The target is a thioesterase family protein from Vagococcus sp.

Target sequence: MTKFFDVMTDNTAQEMGSGTLEVLATPSAIAMAENTCMEACYDFLKDGETTVGTFIEFHHIKASLVGSKIKVVSEIKEQDGKKIAFQFEMFDGDKKIGYGNHNRAVVNVASFLSHIK

Starting nanobody, numbered sequentially along the chain: DVQLVESGGGSVQAGGSLRLSCAASGKTRSILAMGWFRQAPGKEREGVAAGRVLTGTTYYADSVKGRFTVSLDNAENTVYLQMNSLKPEDTALYYCAAARFPLGNLLNDKRYDYWGQGTQVTVSS

This is the structural model for those sequences.
Amino acid sequence: MTKFFDVMTDNTAQEMGSGTLEVLATPSAIAMAENTCMEACYDFLKDGETTVGTFIEFHHIKASLVGSKIKVVSEIKEQDGKKIAFQFEMFDGDKKIGYGNHNRAVVNVASFLSHIK
Amino acid sequence: DVQLVESGGGSVQAGGSLRLSCAASGKTRSILAMGWFRQAPGKEREGVAAGRVLTGTTYYADSVKGRFTVSLDNAENTVYLQMNSLKPEDTALYYCAAARFPLGNLLNDKRYDYWGQGTQVTVSS
């Protein structure tokens, strides 16, 4: 699955408090990757199901400025019952800015929420 | 793709009420937030109210707090805007919008991927 995201002022490390520079925050980049992996699951979910993230690793190897358009490419590596493993790459133009792995679990929304309340 | 269709606009006297509706159709599972925006003649478009689909958490512009209520009906893929105690300055074209990646300020129109055509609200004194 491929998704595109704009870097805006409220995605920056300065604005989020995760750093001092007006560049794409690492947590914002992680959220872009997770969102892409989450959407890749929708077509095989049943009614009342969603996925929840259980693991993410991310290597943020290059900075991006406000106004950059970020491309996330995710690929399902493995699906084992309710568990799904992804690998992903992240690009700013033709430059690779990051990569990593992510795991999600399929859950029933009502059941999941009832167990944490 | 997602299509958004607004309804419920019209003319009302100051102090009156209107209820806007916005129905979403298409690939709606990817929608994580819905919001209402407005644009008055000669002004920039501004965020009015927004809600997160899963949690129901809501956000309001200061100018409408206590008067407007946004609500979501996830079963019908519909967002509502209840507008009470309407003022002439509320006169605008009201847009429904939907977001796939609502990280950040939900009253920022640049967070929204899908837009309706708008419905006119006119408040006369």

Every structure and binding outcome here is a computed prediction, untested by experiment.

## Mutant 1: p.Phe101Tyr

The starting nanobody is our first working design. Its Phe101, in CDR3, rests against the target's Phe5, Ala31, Met32 and Asn35. Claim: p.Phe101Tyr leaves predicted binding about the same. True or false?

Result: False; predicted binding is far worse. The mutant cannot be placed reliably on the target. Tyrosine adds only a hydroxyl, but this largely nonpolar patch may have neither room nor a partner for it.

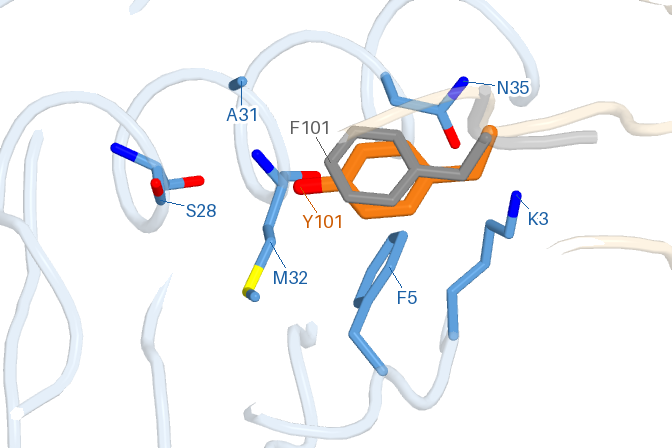
The p.Phe101Tyr replacement near target Phe5, Ala31, Met32 and Asn35, with the old side chain gray, the new one orange and target residues blue. The close-ups each come from a single predicted structure, whose polar contacts are dashed; the discussion ignores those that don't recur across predictions.

## Mutant 2: p.Phe101Asn

Suppose p.Phe101Asn puts a small amide in place of the ring beside target Phe5 and Met32. What is predicted to happen to binding?

Result: It is expected to weaken greatly. No dependable arrangement of the complex emerges. Asparagine is short and polar, probably a poor substitute for a ring covering hydrophobic side chains.

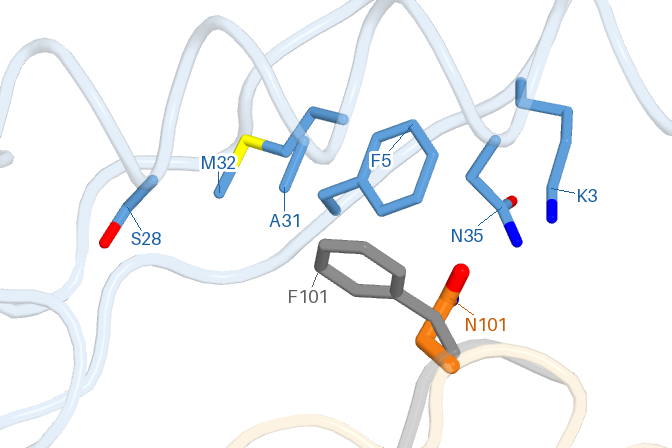
The p.Phe101Asn mutant laid onto the earlier design's pose, near target Phe5, Ala31, Met32 and Asn35.

## Mutant 3: p.Leu103Gly

Further along CDR3, Leu103 leans on the target's Ser28. Is the nanobody predicted to be a worse binder after p.Leu103Gly?

Result: No, it is predicted to bind better, and this becomes the working design. Gly103 makes no lasting target contact, but the binder's Arg111 gains a hydrogen bond to the backbone of target Asp6. Losing bulk and gaining flexibility may let the loop settle more favorably.

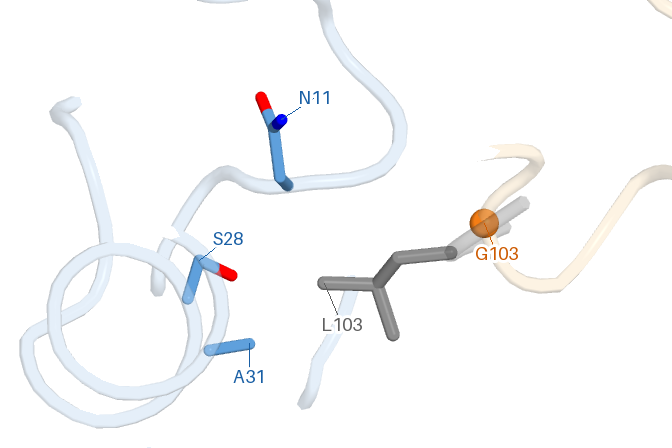
The p.Leu103Gly replacement near target Asn11, Ser28 and Ala31.

## Mutant 4: p.Arg111Tyr

Besides bonding to the Asp6 backbone, CDR3's Arg111 lies against target Met8 and forms a salt bridge with target Asp10. Is the p.Arg111Tyr mutant predicted to bind worse than the working design?

Result: Yes, far worse, and its position on the target becomes uncertain. A neutral ring cannot form the salt bridge, and probably cannot reproduce the hydrogen bonding of arginine's long, flexible side chain.

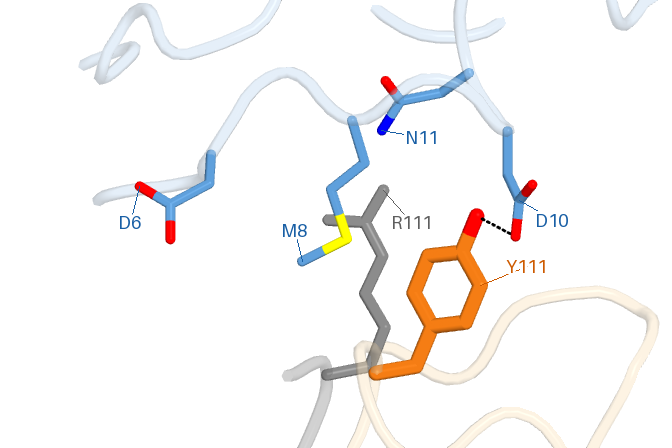
The p.Arg111Tyr replacement near target Asp6, Met8, Asp10 and Asn11.

## Mutant 5: p.Asn108Leu

Asn108, also in CDR3, only grazes the target's Met8 and Asp10. Claim: the p.Asn108Leu mutant and the working design are predicted to bind about equally. True or false?

Result: False; predicted binding is worse. Leu108 still brushes Met8 but no longer reaches Asp10. A hydrophobic side chain beside methionine apparently earns little here, though such faint contacts leave the cause of the decline unclear.

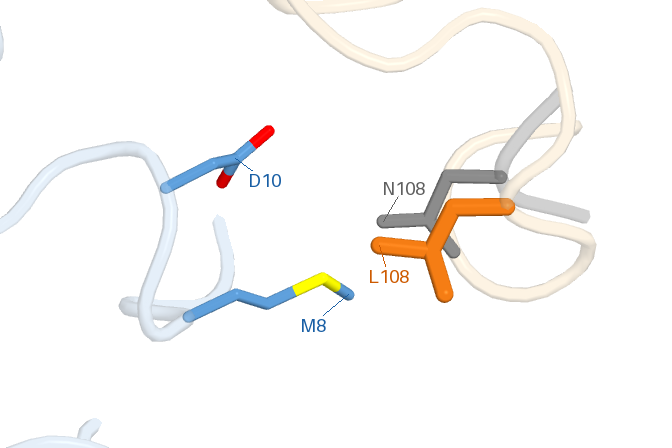
The p.Asn108Leu replacement near target Met8 and Asp10.

## Mutant 6: p.Asn108Lys

Suppose p.Asn108Lys introduces a positive charge where the asparagine skims target Met8 and Asp10. What is predicted to happen to binding?

Result: It is expected to weaken. Lys108 sits more fully against Met8 but forms no salt bridge with Asp10. The contacts do not explain the loss, although they show that a nearby acid does not guarantee a lysine a partner.

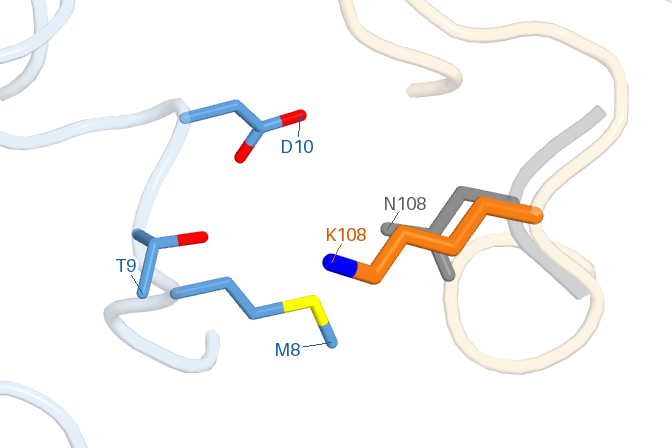
The p.Asn108Lys replacement near target Met8, Thr9 and Asp10.

## Mutant 7: p.Leu54Tyr

In CDR2, Leu54 has no consistent contact with the target. Is the nanobody predicted to be a worse binder after p.Leu54Tyr?

Result: No, it is predicted to bind far better. Tyr54 joins Gly103 in the working design. The tyrosine makes no consistent target contact either, so contacts cannot account for the gain. An indirect effect on the shape of the binding loops is one possibility.

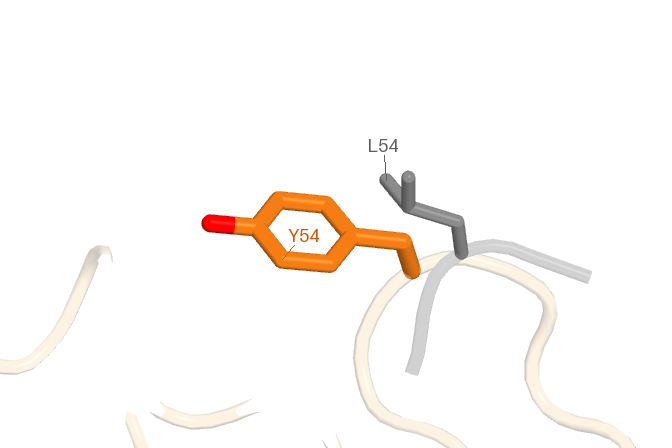
The p.Leu54Tyr replacement, with no target residue close enough to be drawn.

## Mutant 8: p.Phe101Tyr in a new background

With Tyr54 and Gly103 in place, Phe101 still meets target Phe5, Ala31, Met32 and Asn35. Is p.Phe101Tyr now predicted to bind worse than the working design?

Result: Yes, far worse. This time the complex can be modelled, and Tyr101 touches the same residues, while the binder's Arg111 loses a hydrogen bond to target Asn11. Having the same neighbors need not mean fitting equally well, and the hydroxyl remains the likely burden.

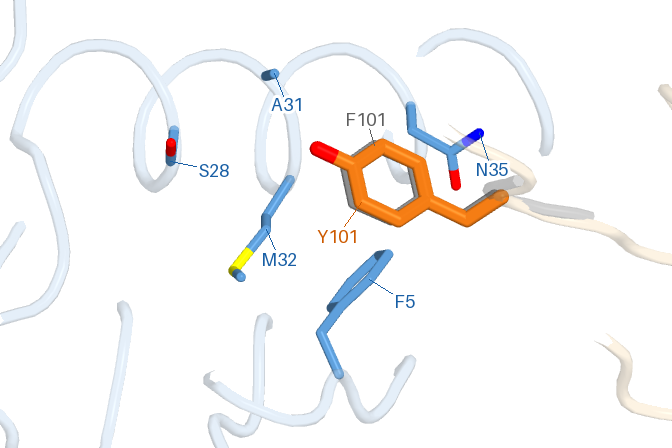
The p.Phe101Tyr replacement near target Phe5, Ser28, Ala31, Met32 and Asn35.

## Mutant 9: p.Phe101Trp

The replacement p.Phe101Trp offers a larger ring system to the patch that Phe101 covers: target Phe5, Ala31, Met32 and Asn35. Claim: predicted binding stays about the same. True or false?

Result: False; predicted binding is worse, though the drop is milder than with tyrosine. Trp101 keeps Phe5, Met32 and Asn35 but loses Ala31. Its aromatic face probably suits the patch, while its bulk prevents it from seating as phenylalanine does.

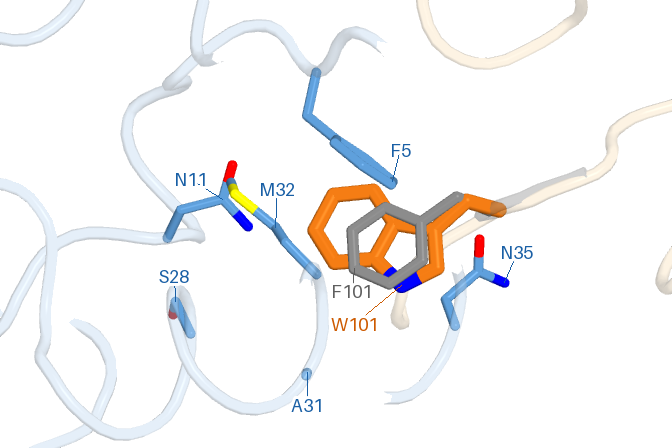
The p.Phe101Trp replacement near target Phe5, Asn11, Ala31, Met32 and Asn35.

## Mutant 10: p.Arg111Ser

In the working design, Arg111 touches target Met8, pairs with Asp10, and hydrogen-bonds to Asn11 and the Asp6 backbone. Suppose we introduce p.Arg111Ser. What is predicted to happen to binding?

Result: It is expected to weaken sharply, and no trustworthy pose is found. Serine can hydrogen-bond, but it is short and uncharged. Taken with the tyrosine mutant, this suggests that the site needs arginine's combination of reach and charge.

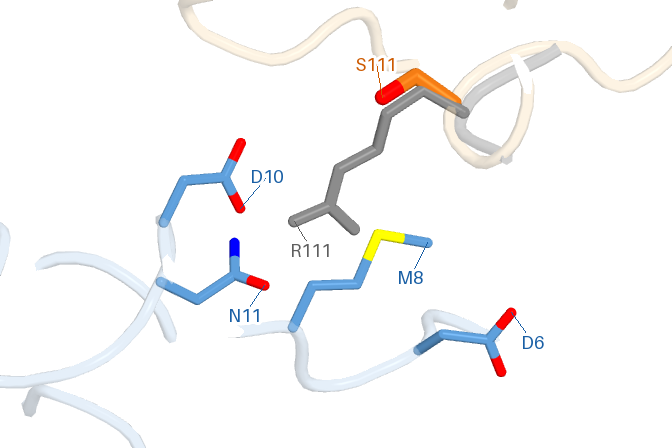
The p.Arg111Ser mutant laid onto the earlier design's pose, near target Asp6, Met8, Asp10 and Asn11.

## Mutant 11: p.Leu32Ile

The binder's Leu32, in CDR1, nestles against Met38 on a target helix. Is the nanobody predicted to be a worse binder after p.Leu32Ile?

Result: Yes, far worse; the mutant has no reliably modelled position on the target. Isoleucine matches leucine in size and hydrophobicity but branches closer to the backbone. That shape may spoil the fit against Met38 or disturb the loop itself.

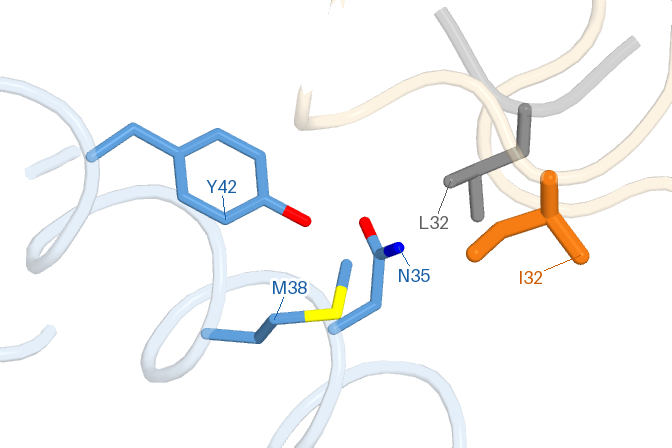
The p.Leu32Ile replacement near target Asn35, Met38 and Tyr42.

## Mutant 12: p.Asn108Tyr

Back in CDR3, Asn108 remains in light contact with target Met8 and Asp10. Is the p.Asn108Tyr mutant predicted to bind worse than the working design?

Result: No, predicted binding is about equivalent, and the working design keeps Asn108. Tyr108 lies against Met8, while the binder's Arg111 loses its hydrogen bond to target Asn11. These changes may offset each other, but lysine also rested on Met8, so that contact alone does not explain why tyrosine is tolerated.

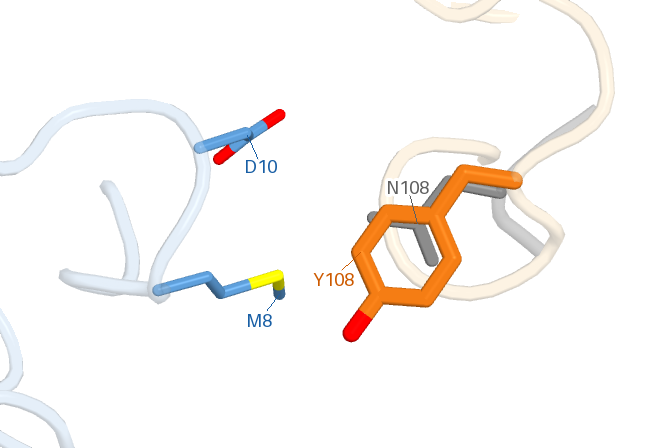
The p.Asn108Tyr replacement near target Met8 and Asp10.

## Mutant 13: p.Leu32Val

The replacement p.Leu32Val shortens the CDR1 side chain that meets target Met38. Claim: the mutant and the working design are predicted to bind about equally. True or false?

Result: False; predicted binding is far worse, with no convincing model of the complex. Valine shares isoleucine's branch next to the backbone and has less reach than leucine. Both outcomes suggest that shape matters here as well as hydrophobicity.

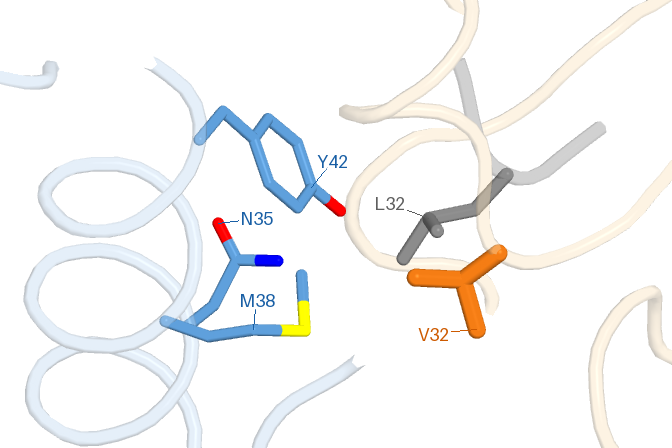
The p.Leu32Val replacement near target Asn35, Met38 and Tyr42.

## Mutant 14: p.Phe101Gly

Suppose p.Phe101Gly removes the side chain that contacts target Phe5, Ala31, Met32 and Asn35. What is predicted to happen to binding?

Result: It is expected to weaken greatly, and the mutant finds no well-defined place on the target. Glycine presumably leaves the nonpolar patch uncovered and may loosen the loop, so the benefit it brings at position 103 does not transfer here.

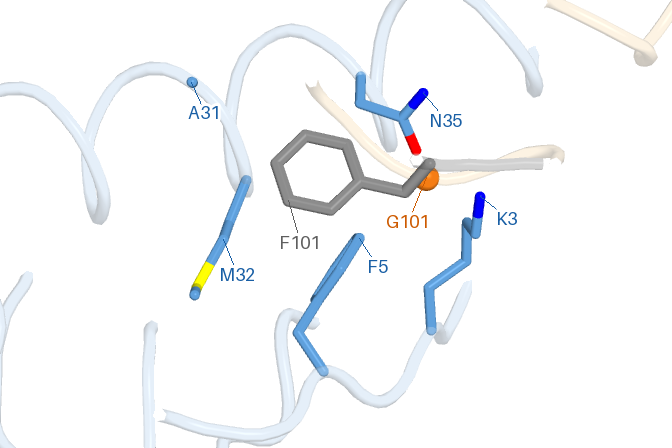
The p.Phe101Gly replacement near target Phe5, Ala31, Met32 and Asn35.

## Mutant 15: p.Phe101Leu

With p.Phe101Leu, an aliphatic side chain replaces the ring against target Phe5, Ala31, Met32 and Asn35. Is the nanobody predicted to be a worse binder?

Result: Yes, far worse, and its placement is again unreliable. Leucine is hydrophobic but smaller than phenylalanine and not flat, so it probably cannot cover the same surface.

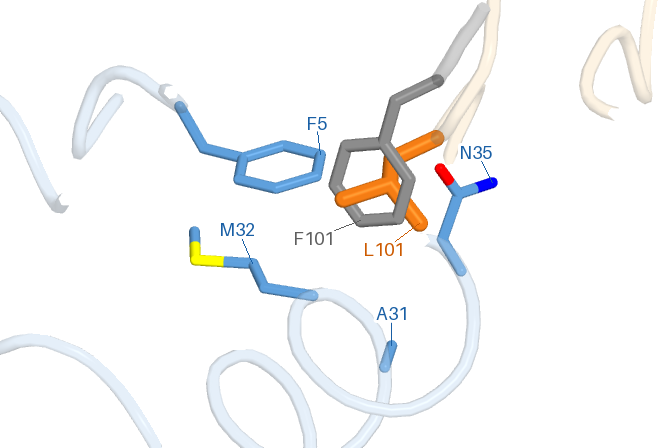
The p.Phe101Leu replacement near target Phe5, Ala31, Met32 and Asn35.

## What the target favors

The best design is p.Leu54Tyr/p.Leu103Gly. It is predicted to bind far better than the starting nanobody, and its modelled interface carries moderate confidence.

Final sequence: DVQLVESGGGSVQAGGSLRLSCAASGKTRSILAMGWFRQAPGKEREGVAAGRVYTGTTYYADSVKGRFTVSLDNAENTVYLQMNSLKPEDTALYYCAAARFPGGNLLNDKRYDYWGQGTQVTVSS

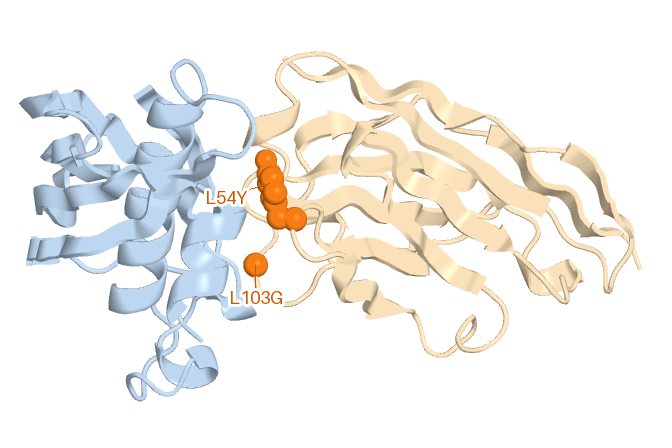
The whole final complex, with the target pale blue, the binder pale orange and the changed positions, Tyr54 and Gly103, as orange spheres.

The predictions favor a binder that keeps phenylalanine at 101 against target Phe5, Ala31, Met32 and Asn35, and leucine at 32 against target Met38. They also favor arginine at 111, where its length and charge serve target Asp10, Asn11, Met8 and the Asp6 backbone.

Other binder residues support the modelled interface but are not varied here. Arg29 rests on target Tyr42 and Leu45 and hydrogen-bonds to the backbone of Leu45 and Lys46. Ser30 meets target Glu39 and Tyr42, and Lys110 touches target Met8. Arg100 forms a salt bridge with target Glu39 and a backbone hydrogen bond to Asn35, despite lying near the like-charged Lys3.

Around these contacts, the predictions favor glycine at 103 and tyrosine at 54, although neither consistently touches the target, and they accept asparagine or tyrosine at 108. They weigh against leucine or lysine at 108, neutral replacements at 111, branching next to the backbone at 32, and anything smaller, larger or more polar than phenylalanine at 101.